Fitting a nanobody to a DNA packaging protein from Eubacteriales

A surface that mixes oily side chains, acidic groups and exposed backbone poses a chemical problem: a binder must cover the nonpolar parts without stranding polar groups away from water or a hydrogen-bond partner. This site on a DNA packaging protein from Eubacteriales is such a surface, with helices bearing leucine, threonine and aromatic residues next to more polar loops.

Target sequence: MIITLEEAKNLLRVDFEEDNGLIQTLINTIPQYLENKTGRPWDTDVINPLVKTLAGFLLKSWYDGSTPQLEKTIENIIATLTPMAR

Starting nanobody: QVQLQESGGGLVQAGDSLRLSCAASGRTFSLLIMGWFRQAPGKEREFVAASAFKTHIADSVKGRFTISRNNAKNTVYLQMNSLKPEDTAVYYCVALAIFPGRGYPSDENSKYWGQGTQVTVSS

Predicted complex (target, then binder):
Amino acid sequence: MIITLEEAKNLLRVDFEEDNGLIQTLINTIPQYLENKTGRPWDTDVINPLVKTLAGFLLKSWYDGSTPQLEKTIENIIATLTPMAR
Amino acid sequence: QVQLQESGGGLVQAGDSLRLSCAASGRTFSLLIMGWFRQAPGKEREFVAASAFKTHIADSVKGRFTISRNNAKNTVYLQMNSLKPEDTAVYYCVALAIFPGRGYPSDENSKYWGQGTQVTVSS
Repeated sequence: MIITLEEAKNLLRVDFEEDNGLIQTLINTIPQYLENKTGRPWDTDVINPLVKTLAGFLLKSWYDGSTPQLEKTIENIIATLTPMAR
Repeated sequence: QVQLQESGGGLVQAGDSLRLSCAASGRTFSLLIMGWFRQAPGKEREFVAASAFKTHIADSVKGRFTISRNNAKNTVYLQMNSLKPEDTAVYYCVALAIFPGRGYPSDENSKYWGQGTQVTVSS
């Protein structure tokens, strides 16, 4: 598990319950999204700390909306991870 | 921007089935998630189901409701079986869209809601 619901809600600053299912769906989407982008799975026994950070930025981008700076940060981290996929 | 249009609601008897549809249209987008919430009178809205790469269904309706999606039509379906009076609510479609490229509107989020469709289950 790359990120838990509790961790996601804390970073999104969501303190109500009615979006839990939606946020969990986003969390469940991250592993396949990253595999599609980098060519390998990242939801493994040991989670790369950079992958966990990226998951947080993806959640903010998807749930709150994105900015040019956030998109660039996401793109840069994905680019960093892609060579590591080998 | 994305517009969501729900259909398929109505009045049915307990034990009946209904199928809700929600079609997304608008400018160029990719839909990460499509799903359903519901809100009964006097209650807070409640998550029902969502479809992305995988599906997620609320425990309260698991086994009775299923969600499916036609990506070519940007349409999500909620199949509701064995309906109960407590399923009576307005059902709202939700979508999370990803927009390619730069030039994001300020304040704009990627979460869109439909206007809702009434489902009423009589005993």

Residues are numbered sequentially along each chain, not by an antibody scheme. Each mutant is built on the working design, the best nanobody so far, and compared with it. All structures and binding effects here are computed estimates, which only experiments could confirm.

What happens with p.Phe53Tyr in the binding loop CDR2 and p.Lys111Asn in CDR3?

Result: The pair is expected to reduce affinity greatly and is dropped. Phe53 lies against target Thr29, Gln32 and Tyr33, while Lys111 forms a salt bridge with target Asp19. The mutant has no reliable modelled placement. Losing the charge or burying a new hydroxyl could be responsible.

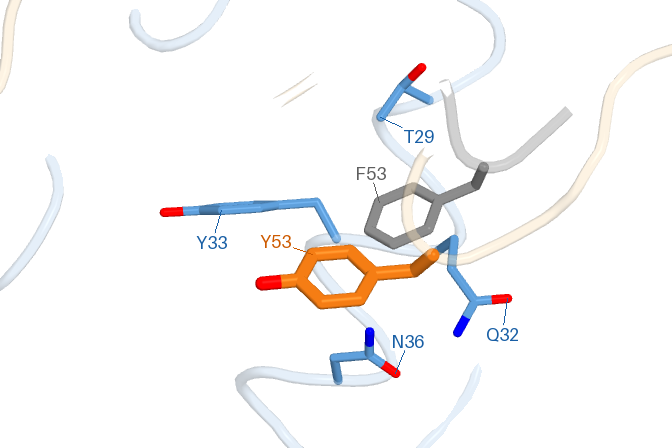
p.Phe53Tyr beside target Thr29, Gln32 and Tyr33, with the old side chain gray, the new one orange and target residues blue. Throughout, dashed lines are the polar contacts of just the one model drawn; the description keeps to bonds found in a majority of the models.

How does the nanobody respond to p.Ile33Gln, p.His56Gln and p.Leu96Trp?

Result: A large reduction in affinity is expected, so the starting design stays. Ile33 and Leu96 both cover target Leu22 and Leu26, and His56 meets target Gly21 and Gln24. The mutant cannot be positioned with confidence; an amide or a bulky indole may suit that leucine patch poorly.

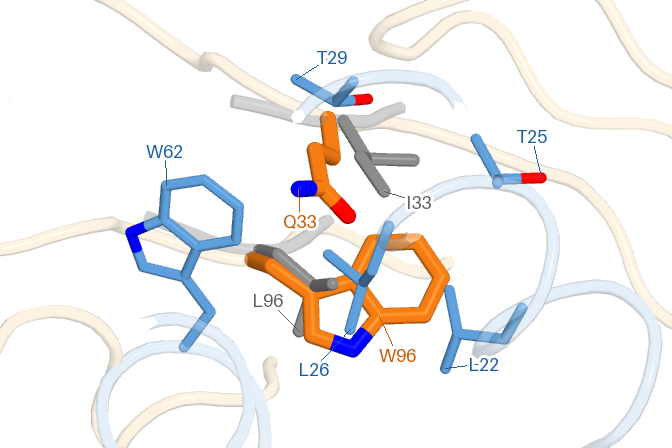
p.Ile33Gln and p.Leu96Trp near target Leu22, Leu26 and Trp62.

What if p.Leu96Trp is paired with p.Ile98Val, both in CDR3?

Result: This mutant is expected to reduce affinity and is set aside. It enlarges the residue facing the target's leucines and shortens the one resting on target Trp62. Its placement is uncertain, so crowding at position 96 is only a plausible explanation.

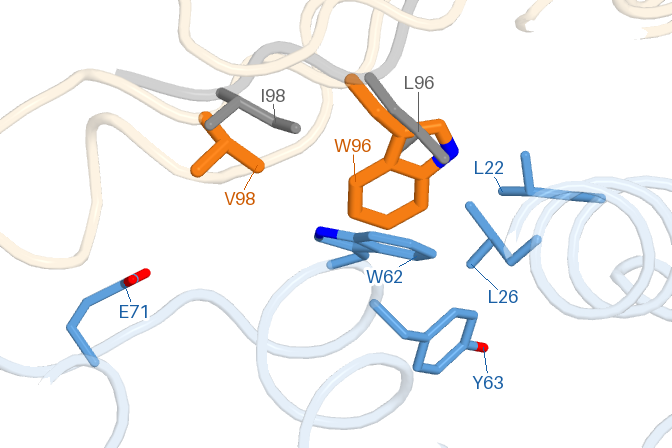
p.Leu96Trp and p.Ile98Val near target Leu22, Leu26 and Trp62.

What do p.Ser106Glu and p.Asp107Tyr do further along CDR3?

Result: They are expected to enhance affinity, and both enter the working design. Neither original residue has a lasting target contact. Now Tyr107 rests on target Ser66 and Glu106 grazes it. Reaching this loop apparently outweighs losing the packing of Ile33 on target Leu22 and of Arg45 on target Glu18.

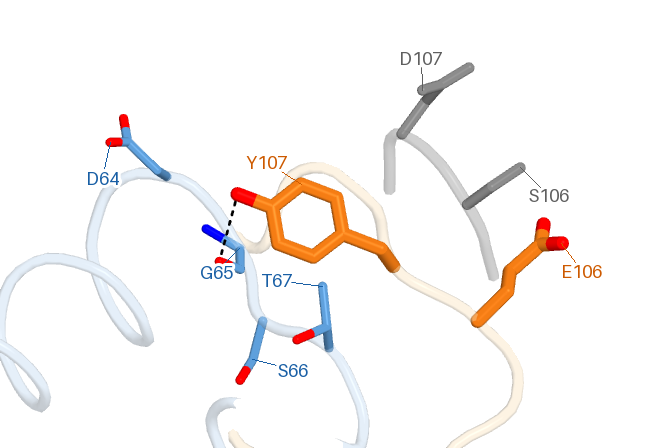
p.Ser106Glu and p.Asp107Tyr along target Asp64 to Thr67.

What follows from p.Ile33Ser in CDR1 with p.Gly101Tyr in CDR3?

Result: Expected affinity falls sharply, and neither is kept. Ile33 covers target Thr25 and Leu26, whereas Gly101 has no regular partner. No dependable arrangement emerges for the mutant. Small, polar serine may leave that surface uncovered, though the tyrosine could also contribute.

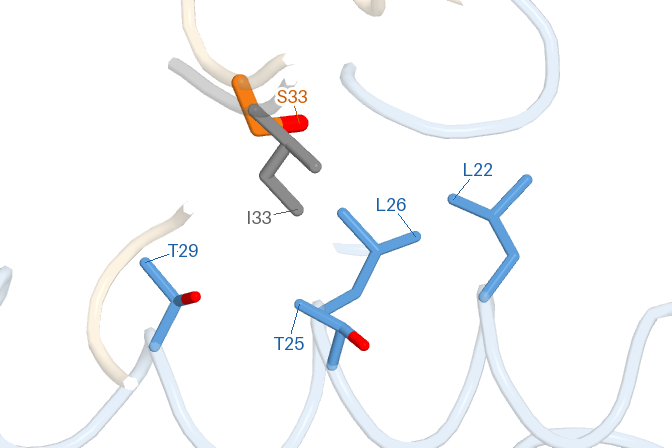
p.Ile33Ser facing target Leu22, Thr25 and Leu26.

How does p.Leu96Val fare alone?

Result: Valine is expected to enhance affinity and is carried forward. Leucine touches target Leu22 and Leu26; the shorter, branched valine touches target Leu26 and Trp62. The nanobody seems to settle differently: Ala52 gains packing on target Thr29, Tyr107 reaches target Pro68, and Lys111 hydrogen-bonds to the backbone of target Tyr63, although Ser110 loses its bond to the backbone of target Trp62.

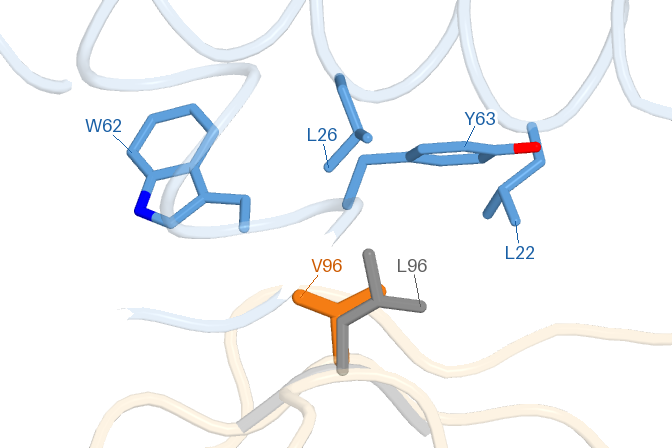
p.Leu96Val among target Leu22, Leu26, Trp62 and Tyr63.

And what about p.Val96Ser at the same position?

Result: This mutation is expected to reduce affinity severely, so valine remains. Valine's packing against target Leu26 and Trp62 gives way to a complex that cannot be modelled reliably. With nothing else changed, this suggests that the position needs nonpolar bulk, which serine cannot supply.

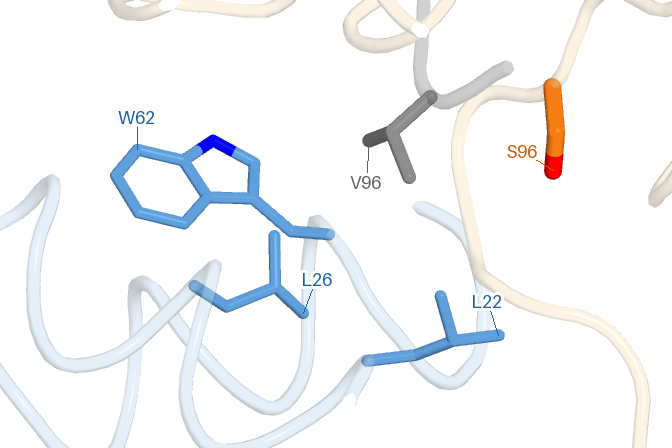
p.Val96Ser among target Leu22, Leu26 and Trp62.

What is the effect of p.Gly101Asn and p.Tyr104Asn in CDR3?

Result: Enhanced affinity is expected, and the working design takes both. Position 101 has no persistent target contact before or after. Tyr104 brushes target Pro68, Asn104 does not, and Tyr107 also loses its packing there. The contacts do not explain this gain.

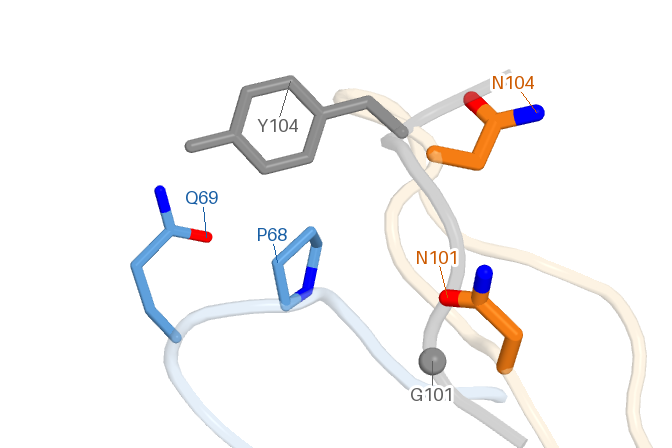
p.Tyr104Asn and p.Gly101Asn with target Pro68 and Gln69.

How do p.His56Lys in CDR2 and p.Ile98Leu in CDR3 work together?

Result: The combination is expected to reduce affinity greatly and is discarded. His56 sits against target Gly21 and Gln24, and Ile98 against target Trp62. A flexible, charged lysine may replace the compact ring poorly, but the mutant lacks a trustworthy placement and the two effects cannot be separated.

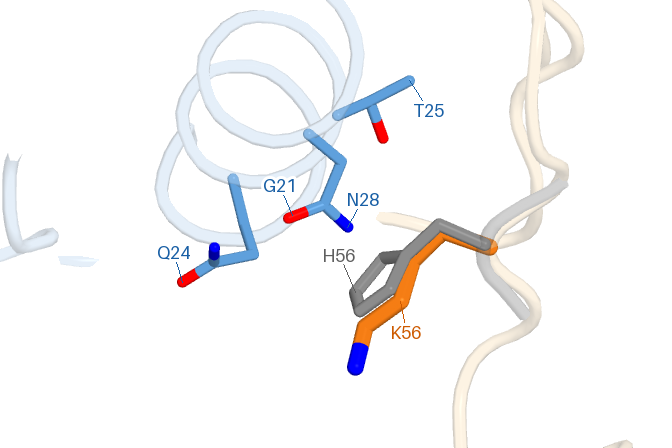
p.His56Lys beside target Gly21, Gln24, Thr25 and Asn28.

What comes of p.Leu32Val in CDR1 with p.Pro105Ala in CDR3?

Result: Reduced affinity is expected, leaving the working design unchanged. Leu32 spans target Thr29 and Trp62, but valine reaches only the tryptophan. Position 105 skims target Pro68 either way. The shorter reach is a likely cause, though removing proline may also loosen the loop.

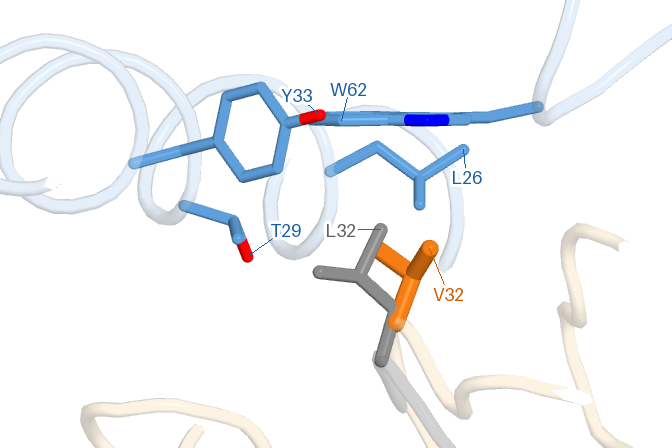
p.Leu32Val near target Thr29, Tyr33 and Trp62.

What happens when p.Ile33Leu, p.Asn104Arg and p.Ser110Thr are combined?

Result: Together they are expected to enhance affinity, and all are retained. Ser110 simply rests on target Trp62, whereas Thr110 hydrogen-bonds to the target backbone at Ser61, Trp62 and Gly65 and packs against that glycine. Leu33 keeps isoleucine's partners, target Leu22, Thr25 and Leu26, and Arg104 just reaches target Pro68. Tyr107 gains a bond to the backbone of target Asp64, while His56 leaves target Gln24. The new hydrogen bonds plausibly explain the gain, with threonine's methyl perhaps orienting its hydroxyl, but no mutation is isolated.

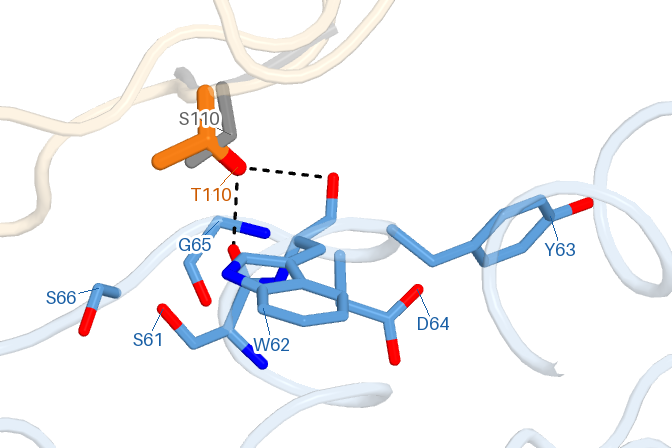
p.Ser110Thr along target Ser61 to Ser66.

How does CDR3 take p.Arg102Tyr, p.Pro105Gly and p.Lys111Gly?

Result: A steep drop in affinity is expected, and none is adopted. Beforehand, Arg102 has no stable target contact, Pro105 grazes target Pro68, and Lys111 lies on target Tyr63. The mutant's position is unresolved. The glycines may make the loop too flexible while also removing the lysine's packing.

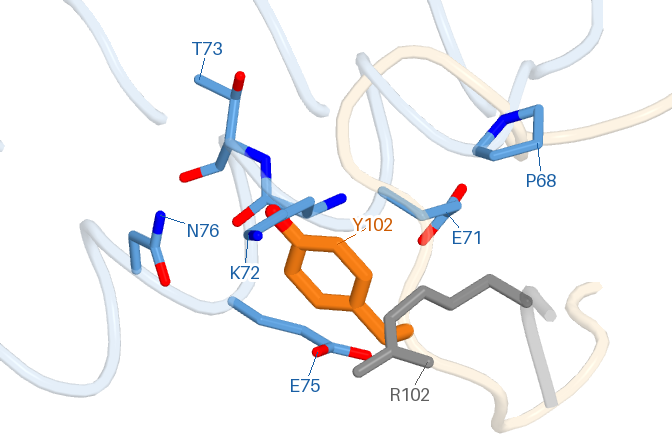
p.Arg102Tyr with target Pro68, Glu71, Lys72 and Glu75.

What do leucines do in the mutant carrying p.Pro105Leu and p.Thr110Leu?

Result: They are expected to reduce affinity by a wide margin and are rejected. Leu110 has no hydroxyl, and threonine's hydrogen bonds give way to faint contact with target Ser61 and Trp62. Leu105 loses the light touch on target Pro68, and Tyr107 releases target Asp64 and Gly65. A new salt bridge from Arg102 to target Glu71 and renewed His56 packing on target Gln24 apparently cannot compensate.

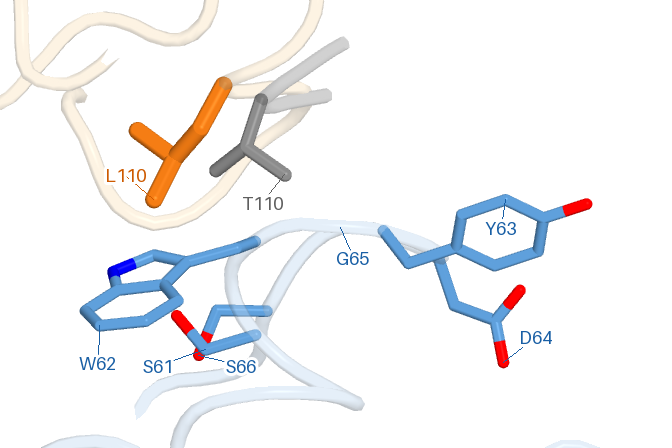
p.Thr110Leu along target Ser61 to Ser66.

What does p.His56Glu do by itself?

Result: Glutamate is expected to reduce affinity, so histidine stays. Both pack against target Thr25, and glutamate adds a hydrogen bond to target Asn28. Over in CDR3, however, Tyr107 loses target Asp64 and Gly65, and Glu108 loses its backbone bond to target Ser66. A local gain seems to come at the expense of the fit elsewhere.

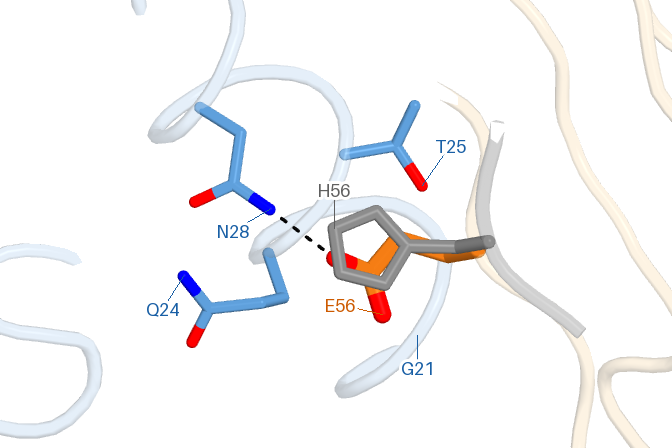
p.His56Glu beside target Gln24, Thr25 and Asn28.

What if p.Ile98Leu comes with p.Pro100Ile?

Result: This pairing is expected to enhance affinity and joins the working design. Ile98, by now against target Tyr33, becomes a leucine against target Trp62. Position 100 has no steady partner either way, but neighbouring Phe99 gains packing on target Ser66, Thr67 and Pro68. Removing proline's constraint may let the ring settle there, although the leucine could also reshape the loop.

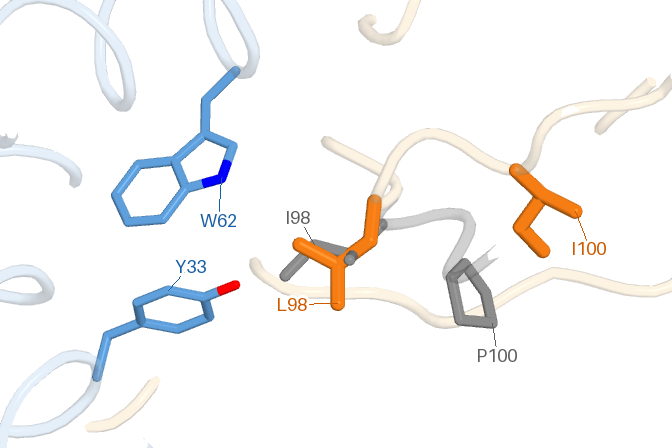
p.Ile98Leu and p.Pro100Ile with target Tyr33 and Trp62.

How does a mutant with p.His56Tyr and p.Phe99Pro compare?

Result: Its expected affinity is reduced, and it is not kept. Tyr56 retains target Thr25 but loses target Gly21. Phe99 spreads across target Ser66, Thr67, Pro68 and Glu71, of which proline holds only Ser66 and Glu71. The lost coverage may outweigh new packing by Leu98 on target Tyr33 and Thr110 on target Trp62.

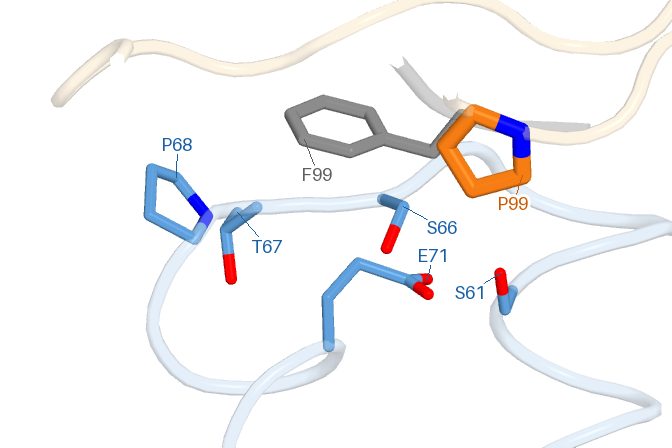
p.Phe99Pro near target Ser66, Thr67, Pro68 and Glu71.

What is the outcome of p.Glu108Val with p.Lys111Arg?

Result: Affinity is expected to stay about the same, and the working design stands. Position 108 bonds to target Ser66 backbone to backbone, which valine also manages. Arginine preserves lysine's packing on target Tyr63 and adds a hydrogen bond to its backbone, with no evident net benefit.

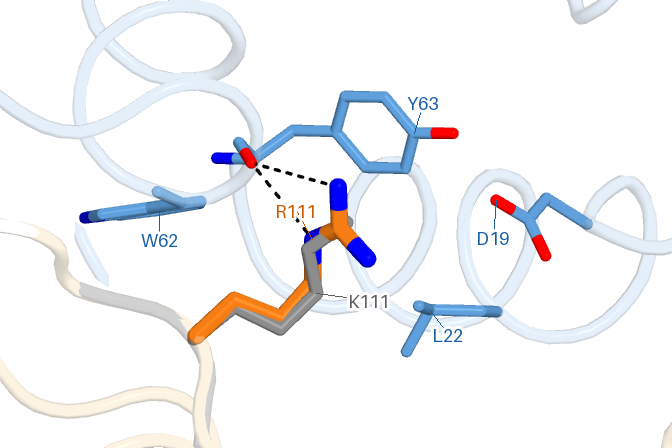
p.Lys111Arg near target Asp19, Trp62 and Tyr63.

What happens when p.His56Tyr accompanies p.Glu106Pro?

Result: The two are expected to reduce affinity greatly, and neither is retained. Tyr56 adds target Gln24 to histidine's partners, Gly21 and Thr25. Glu106 skims target Ser66, Thr67 and Pro68, whereas proline skims only the serine, and Phe99 loses its packing on that whole stretch. Proline may bend CDR3 unfavorably, though tyrosine could share the blame.

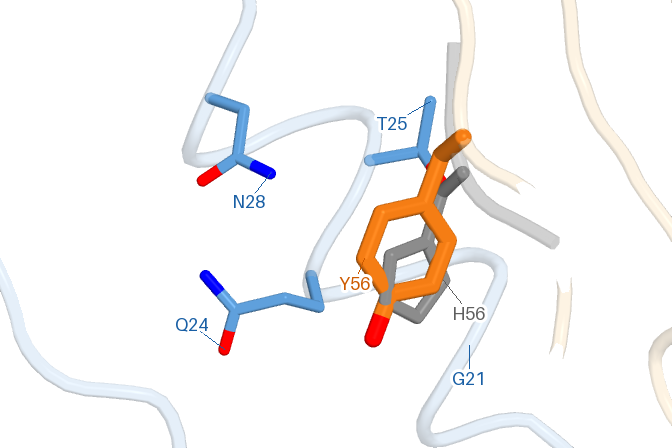
p.His56Tyr beside target Gly21, Gln24, Thr25 and Asn28.

The best design overall is the one produced by p.Ile98Leu and p.Pro100Ile. Relative to the start, it also carries p.Ile33Leu, p.Leu96Val, p.Gly101Asn, p.Tyr104Arg, p.Ser106Glu, p.Asp107Tyr and p.Ser110Thr. Its interface is modelled with confidence, and the full set is expected to enhance affinity greatly.

Final nanobody: QVQLQESGGGLVQAGDSLRLSCAASGRTFSLLLMGWFRQAPGKEREFVAASAFKTHIADSVKGRFTISRNNAKNTVYLQMNSLKPEDTAVYYCVAVALFINRGRPEYENTKYWGQGTQVTVSS

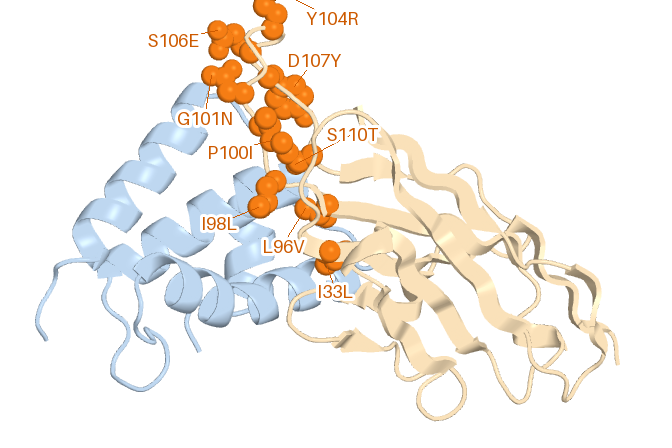
The final complex, with the target pale blue, the nanobody pale orange and side chains that differ from the start as orange spheres.

Against this target, the predictions favor well-sized aliphatic side chains over the helical patch of Leu22, Leu26, Thr29 and Trp62: leucine at nanobody positions 32, 33 and 98, and compact valine at 96. Around them, nanobody Phe53 covers target Thr29, Gln32 and Tyr33, while framework Phe37 and Phe47 cover target Leu22 and Arg45 pairs with target Asp19, though these framework positions are untested. Lysine or arginine at 111 suits target Tyr63.

Along the target's Ser61 to Pro68 stretch, the predictions favor hydrogen bonds to the backbone together with aromatic cover, supplied by nanobody Thr110, Tyr107, Phe99 and the main chain at 108. They disfavor serine at 96 and glutamate at 56, where no replacement tried appears in a mutant that improves on histidine. Less certainly, because the mutations come in combinations, they argue against polar residues at 33, tryptophan at 96, valine at 32, leucine at 110, asparagine or glycine at 111, proline at 99 or 106, and replacing Pro105.